Mutating a minibinder against a Burkholderia protein

The target is a carboxypeptidase regulatory-like domain-containing protein from Burkholderia.

Target sequence: MRQQTISKHLIAAALAFGLAGVANAQSGLPDVQHQGDVGFVSGGVGLDESTAFRRSESNWPLALRFTGAGGEYLSDVHVSVLDAHGGEVLKTDARGPYMLVRLKPGRYTVHASYNGNEQTRAVTVPAKGGAKAAFSWKAQ

Starting binder: SLEEIKKELFEKLKKKSLKEVKKFYKENKLSDKDKKLLEEFKDELEKFKFNDDQVDFQNFVDKITLKYEDDDLVYFIQKIYWDIFDILVMQ

Here is the predicted structure of the unmutated complex.
Amino acid sequence: MRQQTISKHLIAAALAFGLAGVANAQSGLPDVQHQGDVGFVSGGVGLDESTAFRRSESNWPLALRFTGAGGEYLSDVHVSVLDAHGGEVLKTDARGPYMLVRLKPGRYTVHASYNGNEQTRAVTVPAKGGAKAAFSWKAQ
Amino acid sequence: SLEEIKKELFEKLKKKSLKEVKKFYKENKLSDKDKKLLEEFKDELEKFKFNDDQVDFQNFVDKITLKYEDDDLVYFIQKIYWDIFDILVMQ
């Protein structure tokens, strides 16, 4: 396990970044993407990747899940996250039934749209992280 | 069968969650408005059956959490919903 592997150009910062930085390489998650200061990752197609998402959800500031009414996992959900001032801090499409979002503590509104059906969810990300929101759509 | 296992887990979690609601109510200083929201949630959770449509329960939870004053209350309610959801969609 090399979760604390720190590049040679960060020798002095190794201890500081070892606390925060290496979960993705060990977790089996896809590469984390960024939009501004917001980090995110989406996926969970297939058993190994879905297991990695489920294992990681409590360690992220915000975890999202997307299903149909029968429990079927969805992809291609359109996601927009707005901060407390109405500013859009993330706009992306889910690449599977799971999405993890790295956000500062605060109040947010999550917009999730599947097949033109939009749901809106108020979410509070606490200082300790671990906020969770599940979205389900009725069968058409 | 998986369905029988899910039902048993759901019933145990529901019972545990109702105890947690009572504990939250007792341990937290909630406004009268938030106390009422928590009571509505408790009543709806008590009525929610294993074979009921989880989307209907989701819509109820969303509606009441738009009215909250206490962030810890919303986090608490959404956590309970998340845990129930996890059992209901278990493969």
């Amino acid at each position: 396990m090399r979760q604390q592997t720190i590049s040679k150009h960060l020798i002095a910062a190794a201890l500081a970044f070892g606390l925060a930085g290496v979960a993705n390489a060990q977790s089996g998650l896809p590469d984390v993407q960024h939009q501004g200061d917001v980090g995110f990752v989406s996926g969970g197609v297939g058993l190994d990747e879905s297991t990695a998402f489920r294992r990681s959800e409590s360690n992220w500031p915000l975890a999202l899940r997307f299903t149909g009414a029968g429990g079927e996992y969805l992809s291609d959900v359109h996601v927009s996250v707005l901060d407390a001032h109405g500013g859009e801090v993330l706009k992306t499409d889910a690449r599977g039934p799971y999405m993890l979002v790295r956000l500062k503590p605060g109040r947010y509104t999550v917009h999730a749209s599947y097949n033109g059906n939009e749901q809106t969810r108020a979410v509070t990300v606490p200082a300790k992280g671990g906020a969770k929101a599940a979205f389900s759509w009725k069968a058409q | 069968s998986l369905e029988e296992i899910k039902k048993e887990l759901f019933e145990k979690l529901k019972k545990k969650s109702l105890k947690e609601v009572k504990k939250f109510y007792k341990e937290n200083k909630l406004s009268d408005k938030d106390k009422k929201l928590l009571e509505e949630f408790k009543d709806e959770l008590e009525k929610f059956k294993f074979n009921d449509d989880q989307v209907d329960f989701q819509n109820f939870v969303d509606k009441i959490t738009l009215k909250y004053e206490d962030d810890d209350l919303v986090y608490f309610i959404q956590k309970i919903y998340w845990d129930i959801f996890d059992i209901l969609v278990m493969q």

All structures and binding outcomes here are computer predictions, not measurements.

The binder's Gln58, in helix 3, hydrogen bonds to the target's Gln119 and Ser136 backbone and rests against Phe135. In which direction does Gln58Tyr push predicted binding? Sharply downward. No reliable bound structure emerges, perhaps because a bulky ring cannot reproduce the amide's hydrogen bonds.

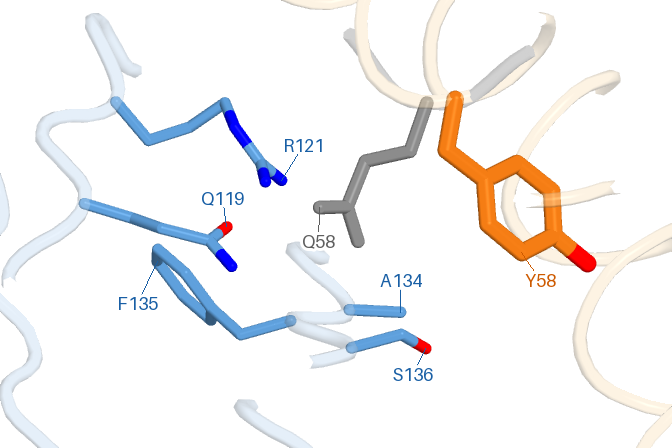
Gln58Tyr overlaid on the earlier pose near target Gln119 and Ser136, with the old side chain gray, the new one orange and target residues blue. In every panel, a dashed line is a polar contact in that particular model; the text follows the consensus of the predictions, so the two can differ.

Phe85, in binder helix 4, lies against the target's Arg65, Thr67 and Ala134. Is Phe85Tyr predicted to bind better or worse? Better, and it becomes the running best. The ring still meets Arg65 and Ala134, and a new hydrogen bond to Thr67 probably adds to that packing.

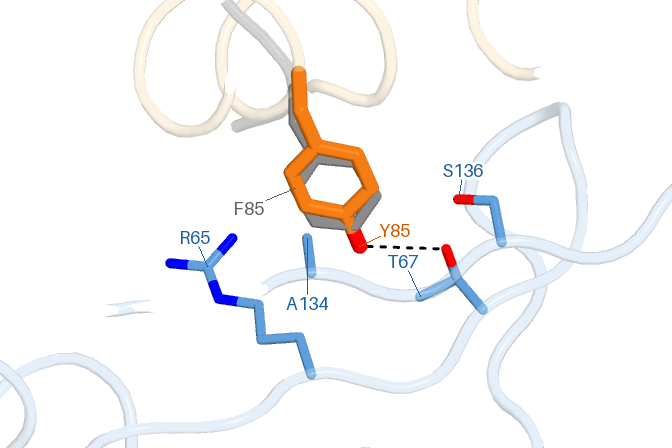
Phe85Tyr beside target Arg65, Thr67 and Ala134.

The binder's Val55, in helix 3, nestles against target Ala69, Ser136 and Lys138. Is Val55Met neutral for predicted binding? No, it's detrimental. Methionine also reaches target Trp137, but binder Gln54 loses its hydrogen bond to the Ala69 backbone, and binder Asp56 its salt bridge to Lys138. The longer side chain may crowd its neighbors.

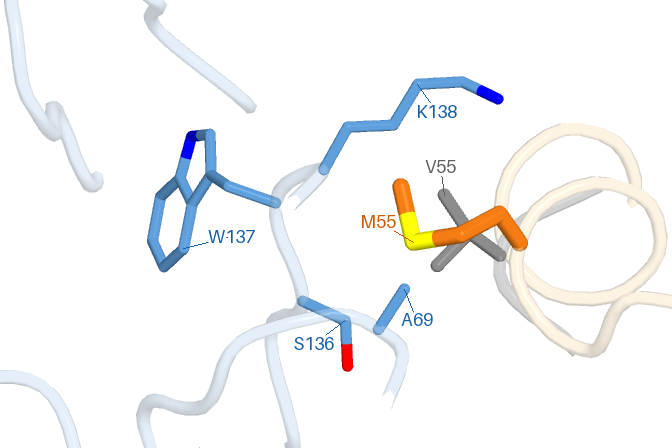
Val55Met among target Ala69, Ser136, Trp137 and Lys138.

The next trial changes Val55 together with its helix-mate Leu66, which touches target Ala122. Would you expect Val55Tyr with Leu66Glu to help engagement? No, the pair should hinder it badly. Tyrosine keeps only target Lys138, and glutamate finds no lasting partner. Both sites seem to lose nonpolar packing, so either could be responsible.

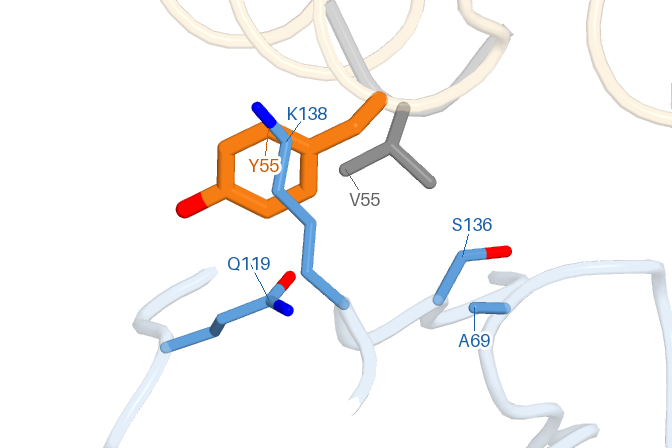
Val55Tyr near target Ala69, Ser136 and Lys138.

Gln78, in binder helix 4, leans on the target's Arg121 and hydrogen bonds to its Ala122 backbone. Is the binder worse after Gln78Ile plus Leu66Val? Yes, it is predicted to bind far worse. Valine loses steady contact, and isoleucine only grazes target Lys132. Shorter reach at 66 and the missing amide at 78 are both plausible causes.

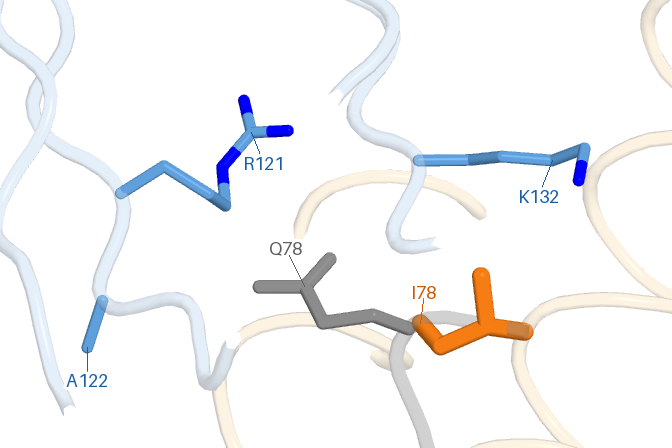
Gln78Ile with target Arg121, Ala122 and Lys132.

Asp53, in a binder loop, forms a salt bridge with target Lys138. Is Asp53Gln an upgrade or a downgrade? A predicted downgrade. The neutral glutamine holds no stable contact, suggesting that the negative charge matters beside this lysine.

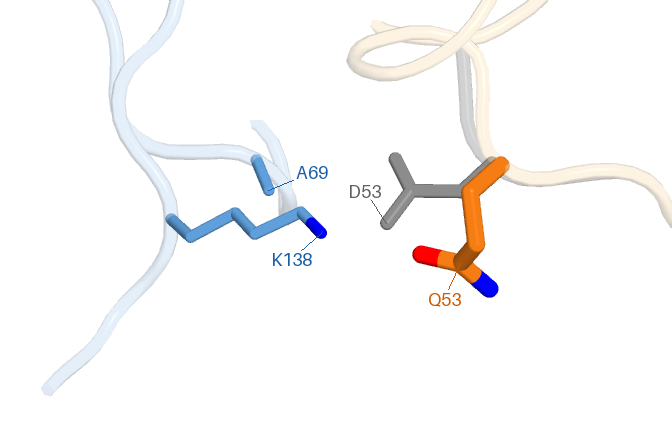
Asp53Gln near target Ala69 and Lys138.

The binder's loop residue Asp70 brushes target Arg107, while Asp71 in helix 4 makes a salt bridge to that arginine and contacts target Thr124. Which way do Asp70Ala and Asp71Val push computed binding? Downward. Alanine has no steady partner, and valine touches both target residues but cannot pair charges. The lost salt bridge is a likely cause, though neither mutation is tested alone.

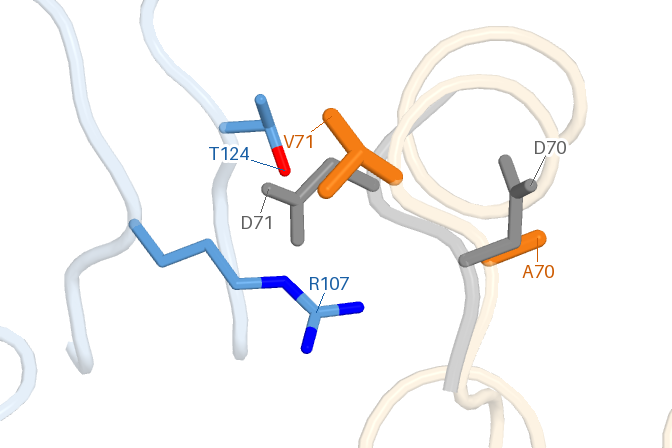
Asp70Ala and Asp71Val beside target Arg107 and Thr124.

Trp82, in binder helix 4, spreads across the target's Glu57, Arg65, Lys132, Ala133 and Ala134. If you were ordering Trp82Glu, should you expect better or worse binding? Better, and the mutation is carried forward. Glutamate keeps the contacts from Lys132 to Ala134, forms a salt bridge with target Arg121 and hydrogen bonds to the Ala134 backbone. Binder Thr65 also gains a hydrogen bond to the target's Ala122 backbone. These polar partnerships apparently outweigh the large ring's coverage.

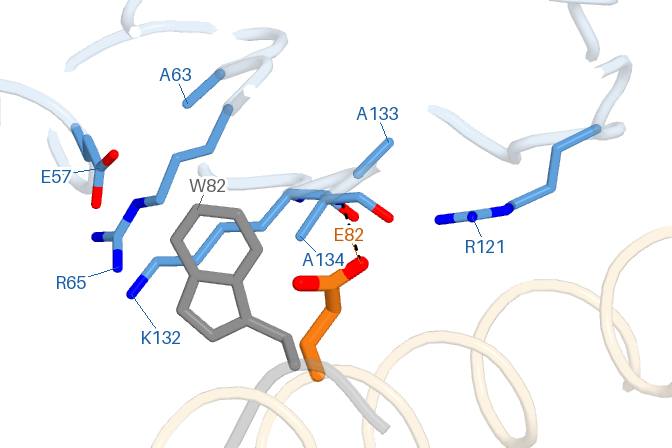
Trp82Glu with target Arg65, Arg121, Lys132 and Ala134.

In this new running best, Asp71 still pairs with target Arg107, and its backbone hydrogen bonds to target Thr124. Is Asp71Trp a neutral change? No, it is predicted to be very detrimental. The binder can no longer be placed with confidence, possibly because the mutation both removes the charge and adds bulk.

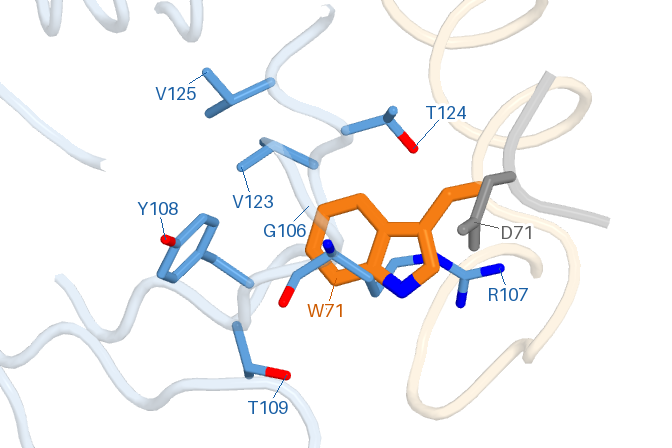
Asp71Trp overlaid on the earlier pose near target Arg107 and Thr124.

The binder's Leu66 now rests on target Thr120, and its Val74, in helix 4, on target Arg107 and Val123. Should Leu66Ile with Val74Ile help engagement? No, the pair is expected to hinder it. Ile74 adds contact with target Ala122, but Ile66 only skims the strand from Thr120 to Ala122. Side-chain shape may matter even when the chemistry is conserved.

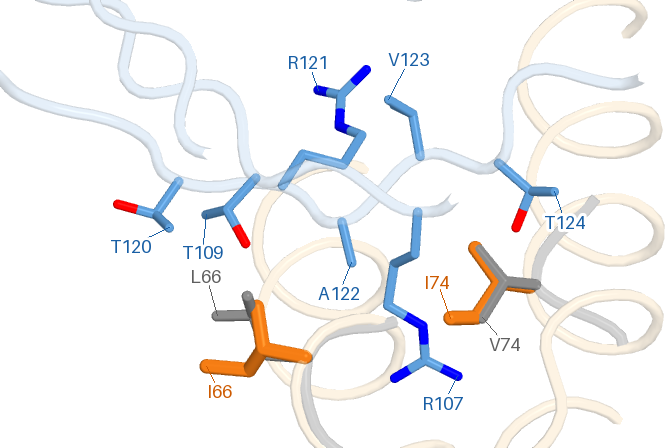
Leu66Ile and Val74Ile near target Arg107, Thr120, Ala122 and Val123.

Asn59, in binder helix 3, just reaches target Gln119. Is the binder worse after Asn59Phe? No, predicted binding is about the same, and the running best stays. The ring finds no steady contact, as might be expected at the edge of an interface.

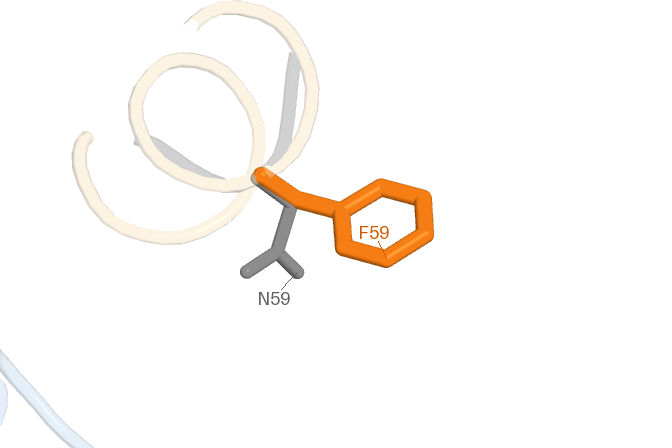
Asn59Phe, with no target residue close enough to draw.

Binder Gln58 still bonds to target Gln119 and Ser136, while the binder's terminal Gln91 hydrogen bonds to the target's Gly70 backbone. Is Gln58Phe with Gln91Tyr an upgrade or a downgrade? A large predicted downgrade. Phenylalanine hardly meets Ser136, and tyrosine makes no lasting contact. This echoes the earlier ring at 58, although the change at 91 may contribute.

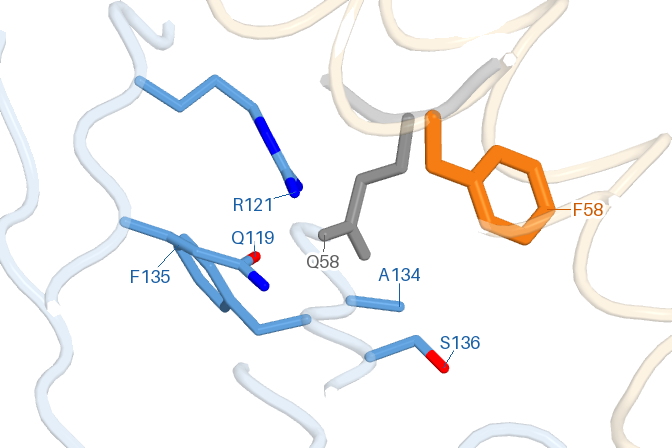
Gln58Phe near target Gln119, Phe135 and Ser136.

The binder's Tyr85 hydrogen bonds to target Thr67 and covers target Ala134. Where does Tyr85Leu send predicted binding? Far downward. No dependable complex is modelled, which suggests that leucine cannot replace a flat aromatic ring against these strands.

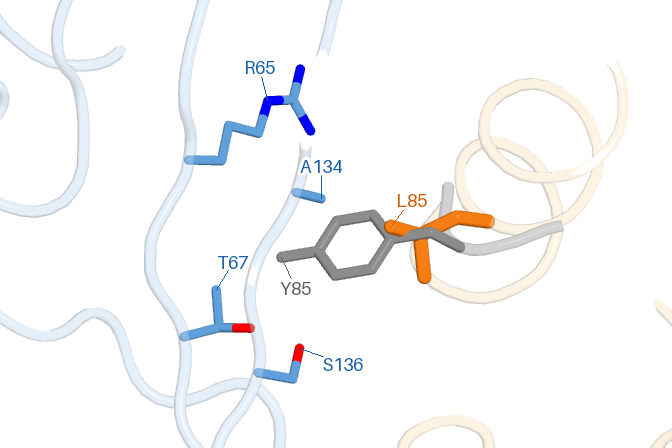
Tyr85Leu with target Arg65, Thr67 and Ala134.

Tyr75, in binder helix 4, sits against the target's Thr124 and Pro126. Is Tyr75Thr predicted to bind better or worse than the running best? Much worse. Threonine makes only glancing contact with Thr124, and binder Thr65 loses its hold on target Ala122. Aromatic rings often stack well on proline, and threonine is probably too short to reach it.

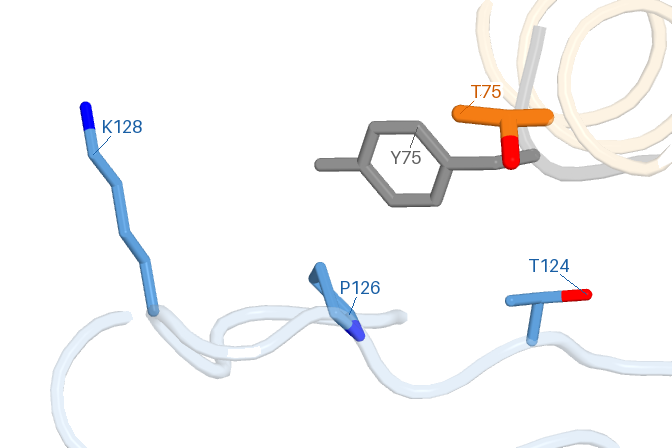
Tyr75Thr beside target Thr124 and Pro126.

Binder Val55 still contacts target Ala69, Ser136 and Lys138, and binder Leu66 touches target Thr120. Is Val55Glu with Leu66Arg neutral? No, predicted binding falls steeply. With no trustworthy bound structure, contacts cannot explain the drop, though charged groups may suit these packing sites poorly.

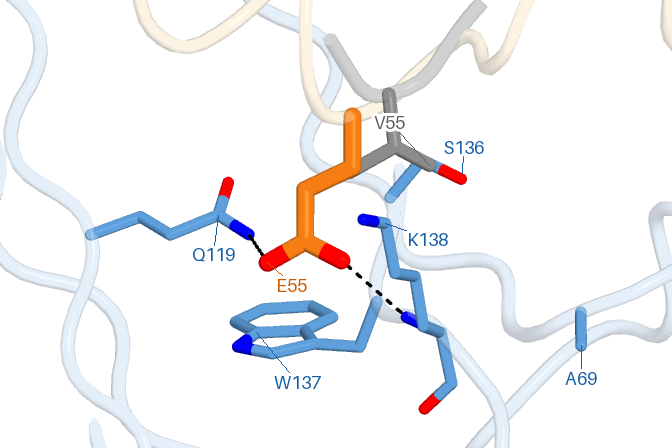
Val55Glu near target Ala69, Ser136 and Lys138.

In binder helix 4, Tyr81 lightly touches target Arg121 and Ala134, while Tyr85 bonds to target Thr67. Would you expect Tyr81Arg with Tyr85Phe to help engagement? Yes, the pair should help, and it becomes the running best. Arg81 lies against Ala134 and hydrogen bonds to its backbone, despite the like charge of Arg121 nearby. Phe85 gives up the Thr67 bond but rests on target Arg65 and Ala134. Since tyrosine was favored at 85 earlier, arginine may supply the gain, but no variant isolates it.

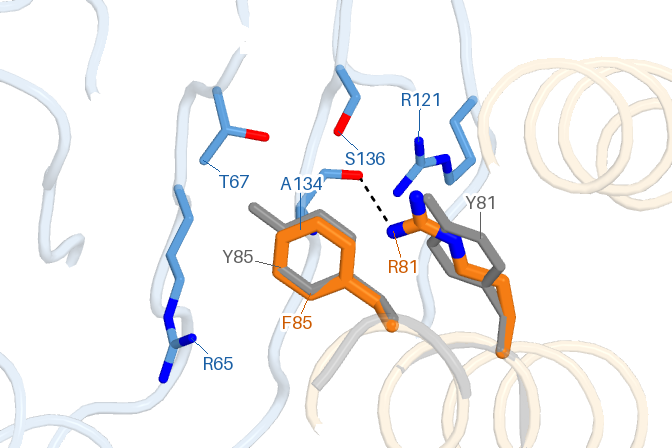
Tyr81Arg and Tyr85Phe with target Arg65, Thr67, Arg121 and Ala134.

That variant is the overall best, with a confidently modelled interface and far better predicted binding than the start. It carries Tyr81Arg and Trp82Glu, with position 85 back at phenylalanine.

Final binder: SLEEIKKELFEKLKKKSLKEVKKFYKENKLSDKDKKLLEEFKDELEKFKFNDDQVDFQNFVDKITLKYEDDDLVYFIQKIREDIFDILVMQ

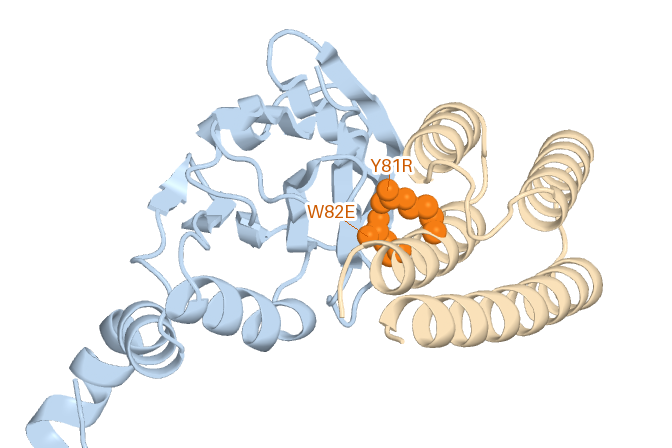
The final complex, with the target pale blue, the binder pale orange and the changed side chains, Arg81 and Glu82, as orange spheres.

The predictions favor a binder that meets this target's positive charges with acids: Asp53 and Asp56 at target Lys138, Asp71 at target Arg107, and Asp62 and Glu82 at target Arg121. They also favor side chains that hydrogen bond to the backbone of the target's strands, as binder Gln58, Thr65, Gln78, Arg81 and Glu82 do.

For packing, they prefer a compact valine at binder position 55, tyrosine at 75 and an aromatic ring at 85. Leu66 and Val74 also look worth keeping, though they are only tested in paired mutations. The changes to avoid, by these predictions, are removing the acids at 53 or 71, putting a ring at 58, enlarging 55, and trading the rings at 75 or 85 for smaller side chains.